Minibinder against a DUF3189 family protein from Halanaerobiaceae

The target was a DUF3189 family protein from Halanaerobiaceae; the sequence used may be only one domain of it. DUF stands for "domain of unknown function". The binder was a 66-residue minibinder built from three helices. Nothing here was tested for binding in a laboratory: the structures and the effects of every substitution are a structure prediction model's output.

Target sequence: MIWEMGLNWLSNTNFQRSVKLSIIFCCQEMSLLSYFAVEAYLHQSCKPSYEEIMTVIEEKYTIMNKPAAGELIRLTNNTYLLEVKKYYEIVRKALIGYNKIFTNDCKIVFLNLNKYENYLIKTGYFLKKLKLNYLSKKIITYGLKYSAAELLKQSWKLET

Starting binder sequence: MKKKKSKEEQVKELMEEFDKYLKERGIPNPEKVEKFVKILLDAGYNPRQLLKLAMQLDEIIRKEKK

Predicted structure:
């Protein structure tokens, strides 16, 4: 009893500081894959199906302006998407360093989406650079079906 | 003209840009500016692009504080 009352007071003054958590999803290229991964994470408590996530993406991302690489996209109060190309570790180190110097009451978690970019999705990125946008879109969509199962399953294990 | 940008010149440019950013927001801090710029240069790749990204993150975090 006394322990709990005393601890409660000390907790409010010493270490119950609210720590703002920011989650940054990092991708090599903004695409259907990155949108799927983020929405699967955001809706993981509902255990969504592939089709439910695809419906959300079509409603939410169809008219969204696509920012340039290196621009943060805010998706919720604490969840962001960032295109880092192949420089994930460099970008991560710079932003962690910034946070340590300027914003010590904010915790930033980086999630690298590169490992979900299978061969088909990477082929689609290459086709887009050749301006074969229709074929690129079809190949990325097809490749996403293979990564989607893992992303939906992995969403249940993503912490923080 | 041969373009040769020394580390001192890069540091000066980065410090001026970030210091201006902070001054415009009423929170100048030359000591922290210097410390962060050293981190950017040590990271390699493209410290100017990394600075722009950090300033974007900072702007977002500041909007969340009231």
């Amino acid at each position: 009893m006394i322990w709990e009352m005393g601890l409660n007071w000390l907790s409010n003054t010493n270490f119950q500081r609210s720590v703002k958590l920011s989650i940054i999803f990092c991708c090599q290229e903004m695409s259907l894959l990155s949108y799927f991964a983020v929405e699967a994470y955001l809706h993981q408590s509902c255990k969504p199906s592939y089709e439910e996530i695809m419906t959300v993406i079509e409603e939410k991302y169809t008219i969204m302006n696509k920012p340039a690489a290196g621009e943060l996209i805010r998706l919720t109060n604490n969840t962001y998407l960032l295109e880092v190309k192949k420089y994930y570790e460099i970008v991560r180190k710079a932003l962690i360093g910034y946070n340590k110097i300027f914003t010590n009451d904010c915790k930033i978690v980086f999630l690298n989406l590169n490992k979900y970019e299978n061969y088909l999705i990477k082929t689609g990125y290459f086709l887009k650079k050749l301006k074969l946008n229709y074929l690129s879109k079809k190949i990325i969509t097809y490749g996403l079906k293979y990564s989607a199962a893992e992303l939906l399953k992995q969403s249940w294990k993503l912490e923080t | 003209m041969k373009k040769k940008k020394s580390k001192e010149e890069q540091v000066k440019e980065l410090m001026e840009e970030f210091d201006k950013y902070l001054k415009e927001r009423g929170i100048p801090n030359p000591e922290k500016v210097e410390k962060f710029v050293k981190i950017l240069l040590d990271a390699g790749y493209n410290p100017r692009q990394l600075l722009k990204l950090a300033m974007q993150l900072d702007e977002i975090i500041r909007k969340e504080k009231k």

The site on the target combined a helical face (Ile90 to Thr103), neighboring strands (among them Lys20, Arg74, Tyr80 and Leu82) and the loops between them. It was mostly greasy, with Tyr98 and Phe102 prominent, and had charged residues at its edge: Lys20, Arg74 and Asp105. The starting binder laid Phe18, Leu22 and Phe36 over the Tyr98 and Phe102 region, placed Leu50, Leu53 and Leu57 along the greasy middle, and held Glu64 near Lys20 and Arg74. Each design below changed the current lead, which was replaced only when a design was favored over it.

Design 1 carried two substitutions, Ala54 to Gln in helix 3 and Glu64 to Asp in the loop after it. The calculation strongly disfavored it. In the current lead, Ala54 sat against the target's Tyr98, while Glu64 formed salt bridges with Lys20 and Arg74. Neither new side chain was placed reliably. A likely reason is size: Gln is much bulkier than Ala beside a large tyrosine ring.

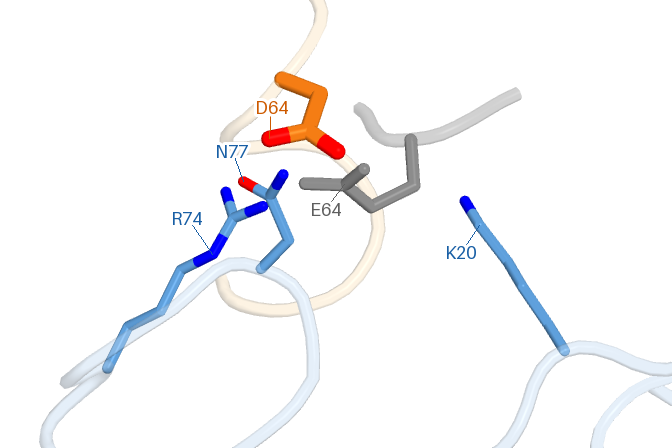
Binder Glu64 to Asp, old side chain gray and new one orange, with the target's Lys20, Arg74 and Asn77 in blue. Only one of the repeated predictions is pictured each time, with dashes for its possible hydrogen bonds; only those that persist from model to model count as bonds in the text.

Design 2 combined Lys35 to Leu in helix 2, Ala54 to Ile and Glu64 to Gln. Predicted affinity fell by a large margin. Lys35 had rested on Ile101, Ala54 on Tyr98, and Glu64 had paired with Lys20 and Arg74. The model could not settle the replacements. Gln is close to Glu in size but uncharged, so losing those two salt bridges probably contributed.

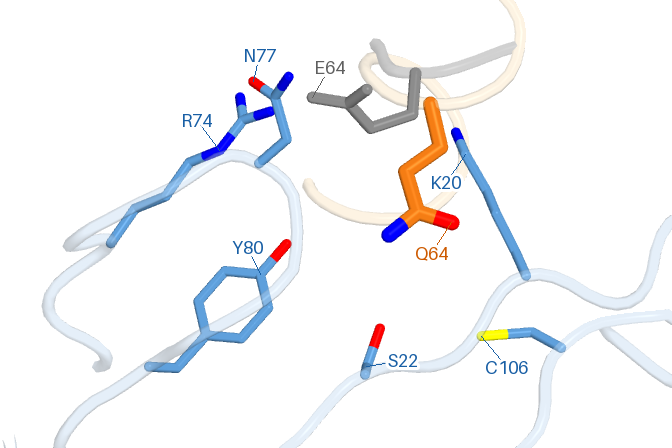
Binder Glu64 to Gln, with the target's Lys20, Ser22, Arg74, Asn77, Tyr80 and Cys106.

Design 3 brought together Phe18 to Leu in helix 1, Lys32 to Arg in helix 2 and Glu64 to Lys. The result was a predicted loss. Phe18 had covered Tyr98 and Phe102, and Lys32 had lain on Ile101 and Phe102; the new contacts were uncertain. The clearest suspect is Lys64, whose positive charge would face Lys20 and Arg74, both positive too.

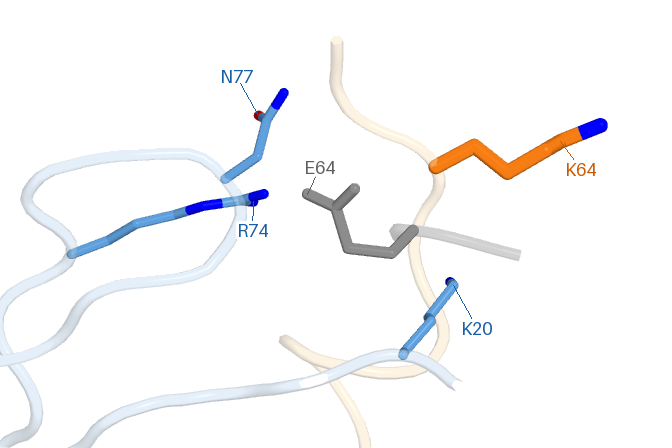
Binder Glu64 to Lys, with the target's Lys20, Arg74 and Asn77.

Design 4 had Ile39 to Phe in helix 2, with Leu53 to Arg and Ile61 to Val in helix 3. It was disfavored by the calculation. Ile39 had only grazed Gly97 and Ile101, and Ile61 had touched Thr103, but Leu53 was nestled among the target's Leu72, Leu82 and Leu95. A charged Arg is probably a poor match for three leucines, though no dependable new pose showed where it went.

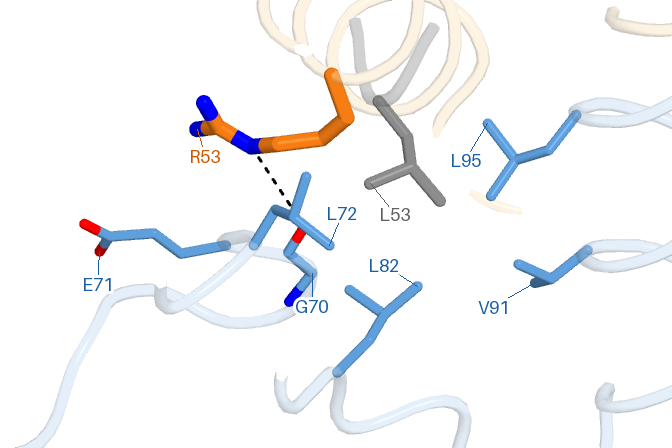
Binder Leu53 to Arg, with the target's Gly70, Glu71, Leu72, Leu82, Val91 and Leu95.

Design 5 joined Leu40 to Met, Asp58 to Glu and Ile61 to Ala. Predicted affinity fell. Leu40 had made only slight contact with Ala94, and Ile61 had met Thr103. Asp58 had both touched Tyr98 and hydrogen-bonded to it. Glu keeps the charge but is longer, which may have upset that arrangement; the model offered no firm new contacts to check this.

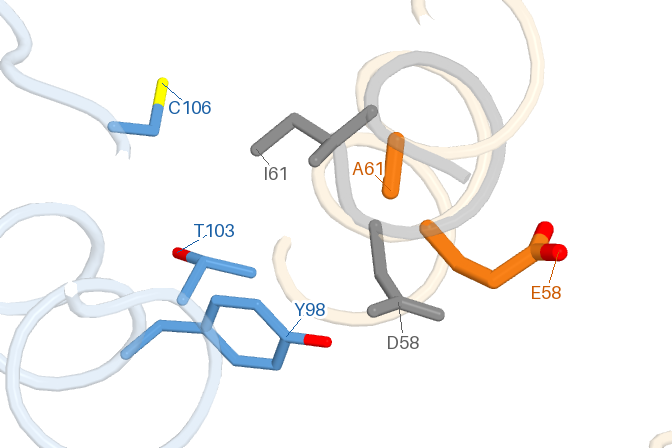
Binder Ile61 to Ala and Asp58 to Glu, with the target's Tyr98, Thr103 and Cys106.

Design 6 paired Ile39 to Trp in helix 2 with Leu51 to Ile in helix 3. It was favored by the calculation and became the current lead. Trp39 settled on Lys93 and Ala94, where Ile39 had made little contact, while residue 51 had no steady target contact before or after. The large aromatic surface of Trp is a plausible source of the gain, though the two substitutions were not separated. Elsewhere, Tyr21, Arg25 and Ile27 gained contact with Phe102, Lys32 and Lys35 lost theirs with the target's helix, and Asp58 now hydrogen-bonded to Asn104.

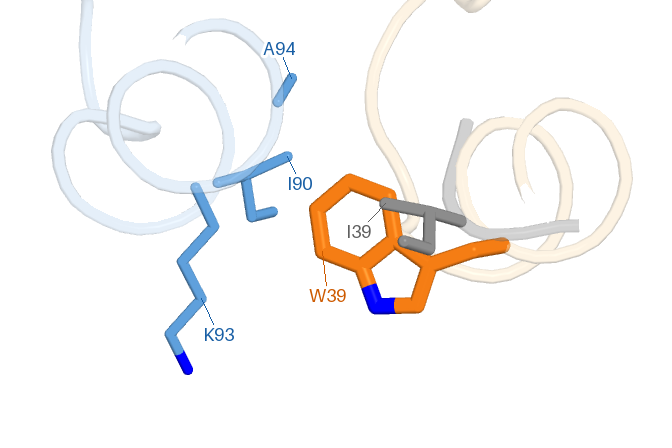
Binder Ile39 to Trp, with the target's Ile90, Lys93 and Ala94.

Design 7 carried Leu40 to Ile, Gln49 to Arg and Leu50 to Ala. This was a large predicted loss. The side chain of Gln49 had hydrogen-bonded to the backbone of the target's Ala69, and Leu50 had packed against Val91 and Ala94. Cutting Leu50 back to Ala removes much of its greasy surface, a probable part of the cost. None of the three new side chains had a trustworthy position.

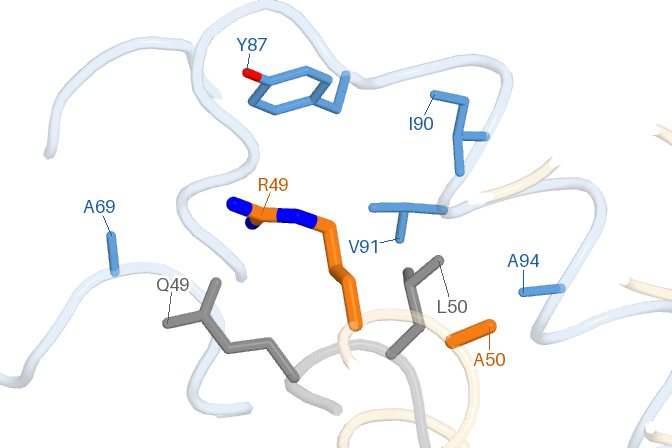
Binder Leu50 to Ala and Gln49 to Arg, with the target's Ala69, Tyr87, Ile90, Val91 and Ala94.

Design 8 put Ala54 to Val together with Lys65 to Asn near the C-terminus. It was disfavored. Lys65 had only light contact with Lys20, Asn104 and Asp105, whereas Ala54 lay directly on Tyr98. Val is bulkier than Ala, so crowding there is again a reasonable guess, without a reliable pose to confirm it.

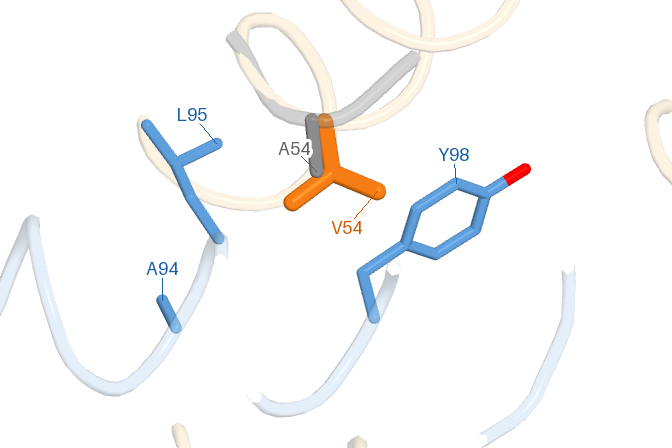
Binder Ala54 to Val, with the target's Ala94, Leu95 and Tyr98.

Design 9 had Ile27 to Leu, in the loop after helix 1, and Lys52 to Phe in helix 3. Predicted affinity dropped sharply. Ile27 had touched Phe102, and Lys52 had no steady contact with the target. Leu is as greasy as Ile and equal in size, so the contacts do not explain so large a loss.

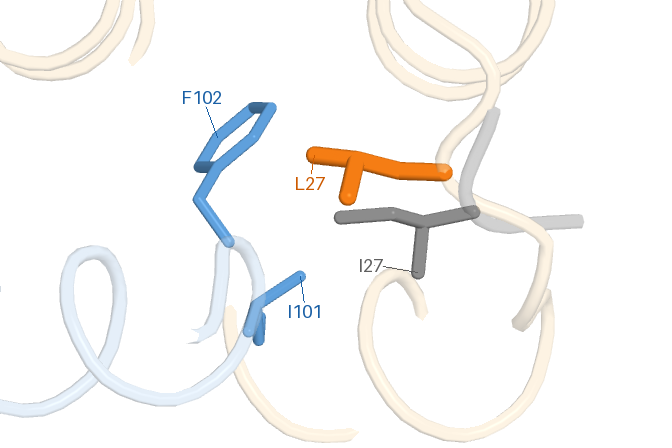
Binder Ile27 to Leu, with the target's Ile101 and Phe102.

Design 10 combined Arg25 to His, Tyr45 to Phe and Asp58 to Glu. The calculation disfavored it heavily. Arg25 and Asp58 had each touched Phe102 and hydrogen-bonded to Asn104; Tyr45 had packed on Tyr87, Ile90 and Val91. His is shorter than Arg and may not have reached Asn104. Phe keeps the aromatic ring of Tyr, so the packing contacts give no reason to blame that change.

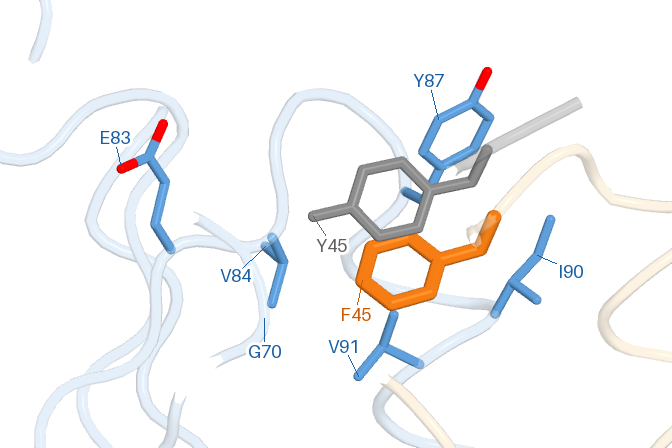
Binder Tyr45 to Phe, with the target's Gly70, Glu83, Val84, Tyr87, Ile90 and Val91.

Design 11 changed helix 1 at three places: Phe18 to Met, Leu22 to Val and Arg25 to Pro. A large predicted loss followed. Phe18 had covered Tyr98 and Ile101, Leu22 had met Phe102, and Arg25 had reached Phe102 and Asn104. Proline usually disrupts a helix, which could have disturbed all three contacts at once.

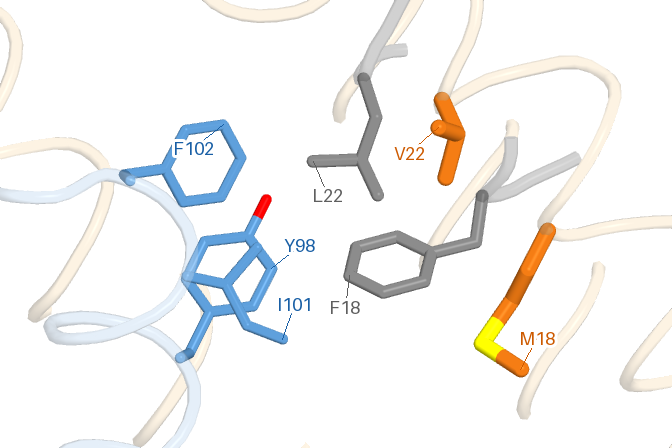
Binder Phe18 to Met and Leu22 to Val, with the target's Tyr98, Ile101 and Phe102.

Design 12 included Leu57 to Ala, Asp58 to Glu and Ile61 to Leu, all in helix 3. Predicted affinity fell far below the current lead's. Leu57 had filled space against Leu72 and Leu95, Asp58 had served Phe102 and Asn104, and Ile61 had rested on Cys106. The smaller Ala57 probably gave up greasy contact, but its share of the loss cannot be isolated.

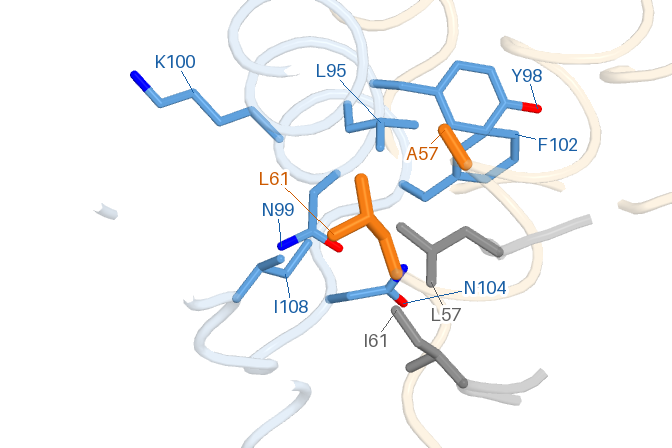
Binder Ile61 to Leu and Leu57 to Ala, with the target's Leu95, Tyr98, Asn99, Lys100, Phe102, Asn104 and Ile108.

Design 13 set Tyr45 to Ala alongside Ile60 to Lys. It was strongly disfavored. Tyr45 had packed on Tyr87, Ile90 and Val91, and Ile60 on Arg74 and Tyr80. Ala lacks the aromatic ring and most of the bulk of Tyr, a likely cost, while the effect of Lys60 could not be read from this pair.

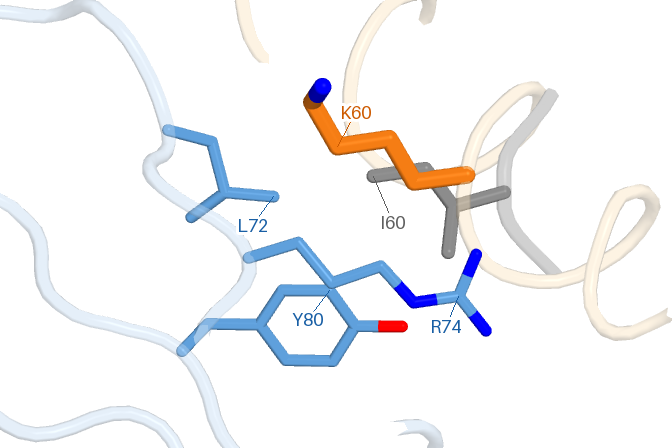
Binder Ile60 to Lys, with the target's Leu72, Arg74 and Tyr80.

Design 14 brought in Arg25 to Tyr, Tyr45 to Ala and Glu64 to Gly. The outcome was another steep predicted loss. Besides the contacts of Arg25 and Tyr45 already described, Glu64 had salt bridges with Lys20 and Arg74 and a hydrogen bond from its own backbone to Lys20. Gly has no side chain to carry the charge, so the salt bridges could not survive.

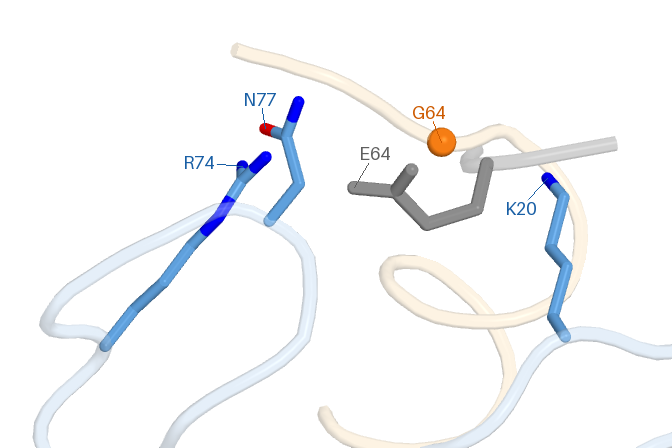
Binder Glu64 to Gly, with the target's Lys20, Arg74 and Asn77.

Design 15 took Phe18 to Leu, Gln56 to Asn and Ile60 to Lys. The calculation favored it by a wide margin, and it became the current lead. Leu18 sat on Phe102 instead of Tyr98 and Ile101. Asn56 kept only a faint touch on Leu72, where the Gln56 side chain had hydrogen-bonded to the backbone. Lys60 lay on Leu72 and Tyr80, and its backbone hydrogen-bonded to Arg74. The long hydrocarbon part of Lys may explain how it kept greasy contact. Lys32 and Val33 also gained contact with Phe102, while Tyr21 and Arg25 lost theirs. The contacts do not show which substitution mattered most.

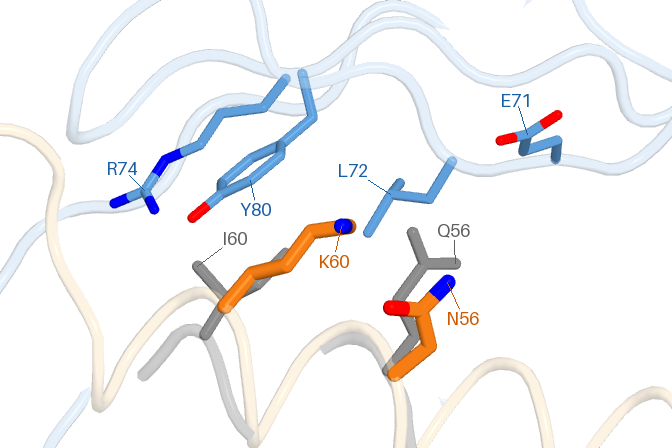
Binder Ile60 to Lys and Gln56 to Asn, with the target's Glu71, Leu72, Arg74 and Tyr80.

Design 16 tried Tyr45 to Phe with Lys65 to Leu. It was disfavored by a large margin. Tyr45 had packed on Tyr87 and Ile90; Lys65 had lain on Arg74, with its backbone hydrogen-bonded to Asn77. Phe could keep much of the ring packing, and Leu still has a backbone, so these contacts do not account for the size of the loss.

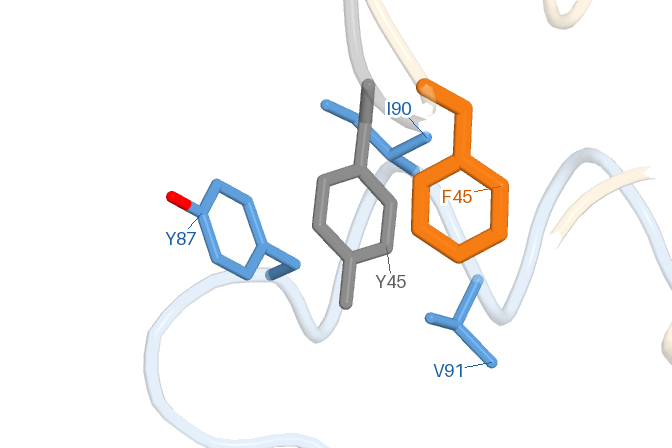
Binder Tyr45 to Phe, with the target's Tyr87, Ile90 and Val91.

Design 15 therefore remained the overall best, predicted to be far better than the starting binder.

Final binder sequence: MKKKKSKEEQVKELMEELDKYLKERGIPNPEKVEKFVKWLLDAGYNPRQLIKLAMNLDEKIRKEKK

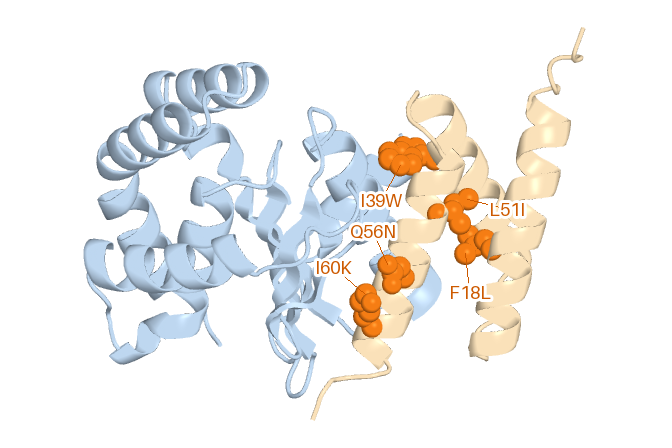
The whole final complex, target pale blue and binder pale orange, with the side chains that differ from the start as orange spheres.

What the predictions favor for this target is a greasy center with charge matched at the rim. In the final model, Leu18, Leu22, Ile27, Val33 and Phe36 gather around Phe102, so this region wants greasy side chains. Leu18 is conditional: the same substitution appeared in a disfavored design and in the best one, with different partners. Leu50, Leu53 and Leu57 cover the greasy middle, and designs that shortened or charged them were disfavored. Trp39 adds broad contact on Lys93 and Ala94. Position 54, against Tyr98, seems to want a small residue, since Gln, Ile and Val all came with losses. Tyr45 is best left alone, as both Phe and Ala appeared only in disfavored designs, though the contacts do not explain the Phe results. Asp58 is also worth keeping: Glu was disfavored each time. At the rim, Lys60 suits Leu72 and Tyr80 in the final setting, and Arg62 forms a salt bridge with Asp105. Near Lys20 and Arg74, a negative side chain makes sense; Glu64 paired with them in the earlier leads, although that pairing is not among the final model's confident contacts. The things to avoid are positive charge facing those two residues, charge among the leucines, bulk against Tyr98 and proline within helix 1. Nearly all these substitutions were tried in combination, so each lesson is a lead to test singly.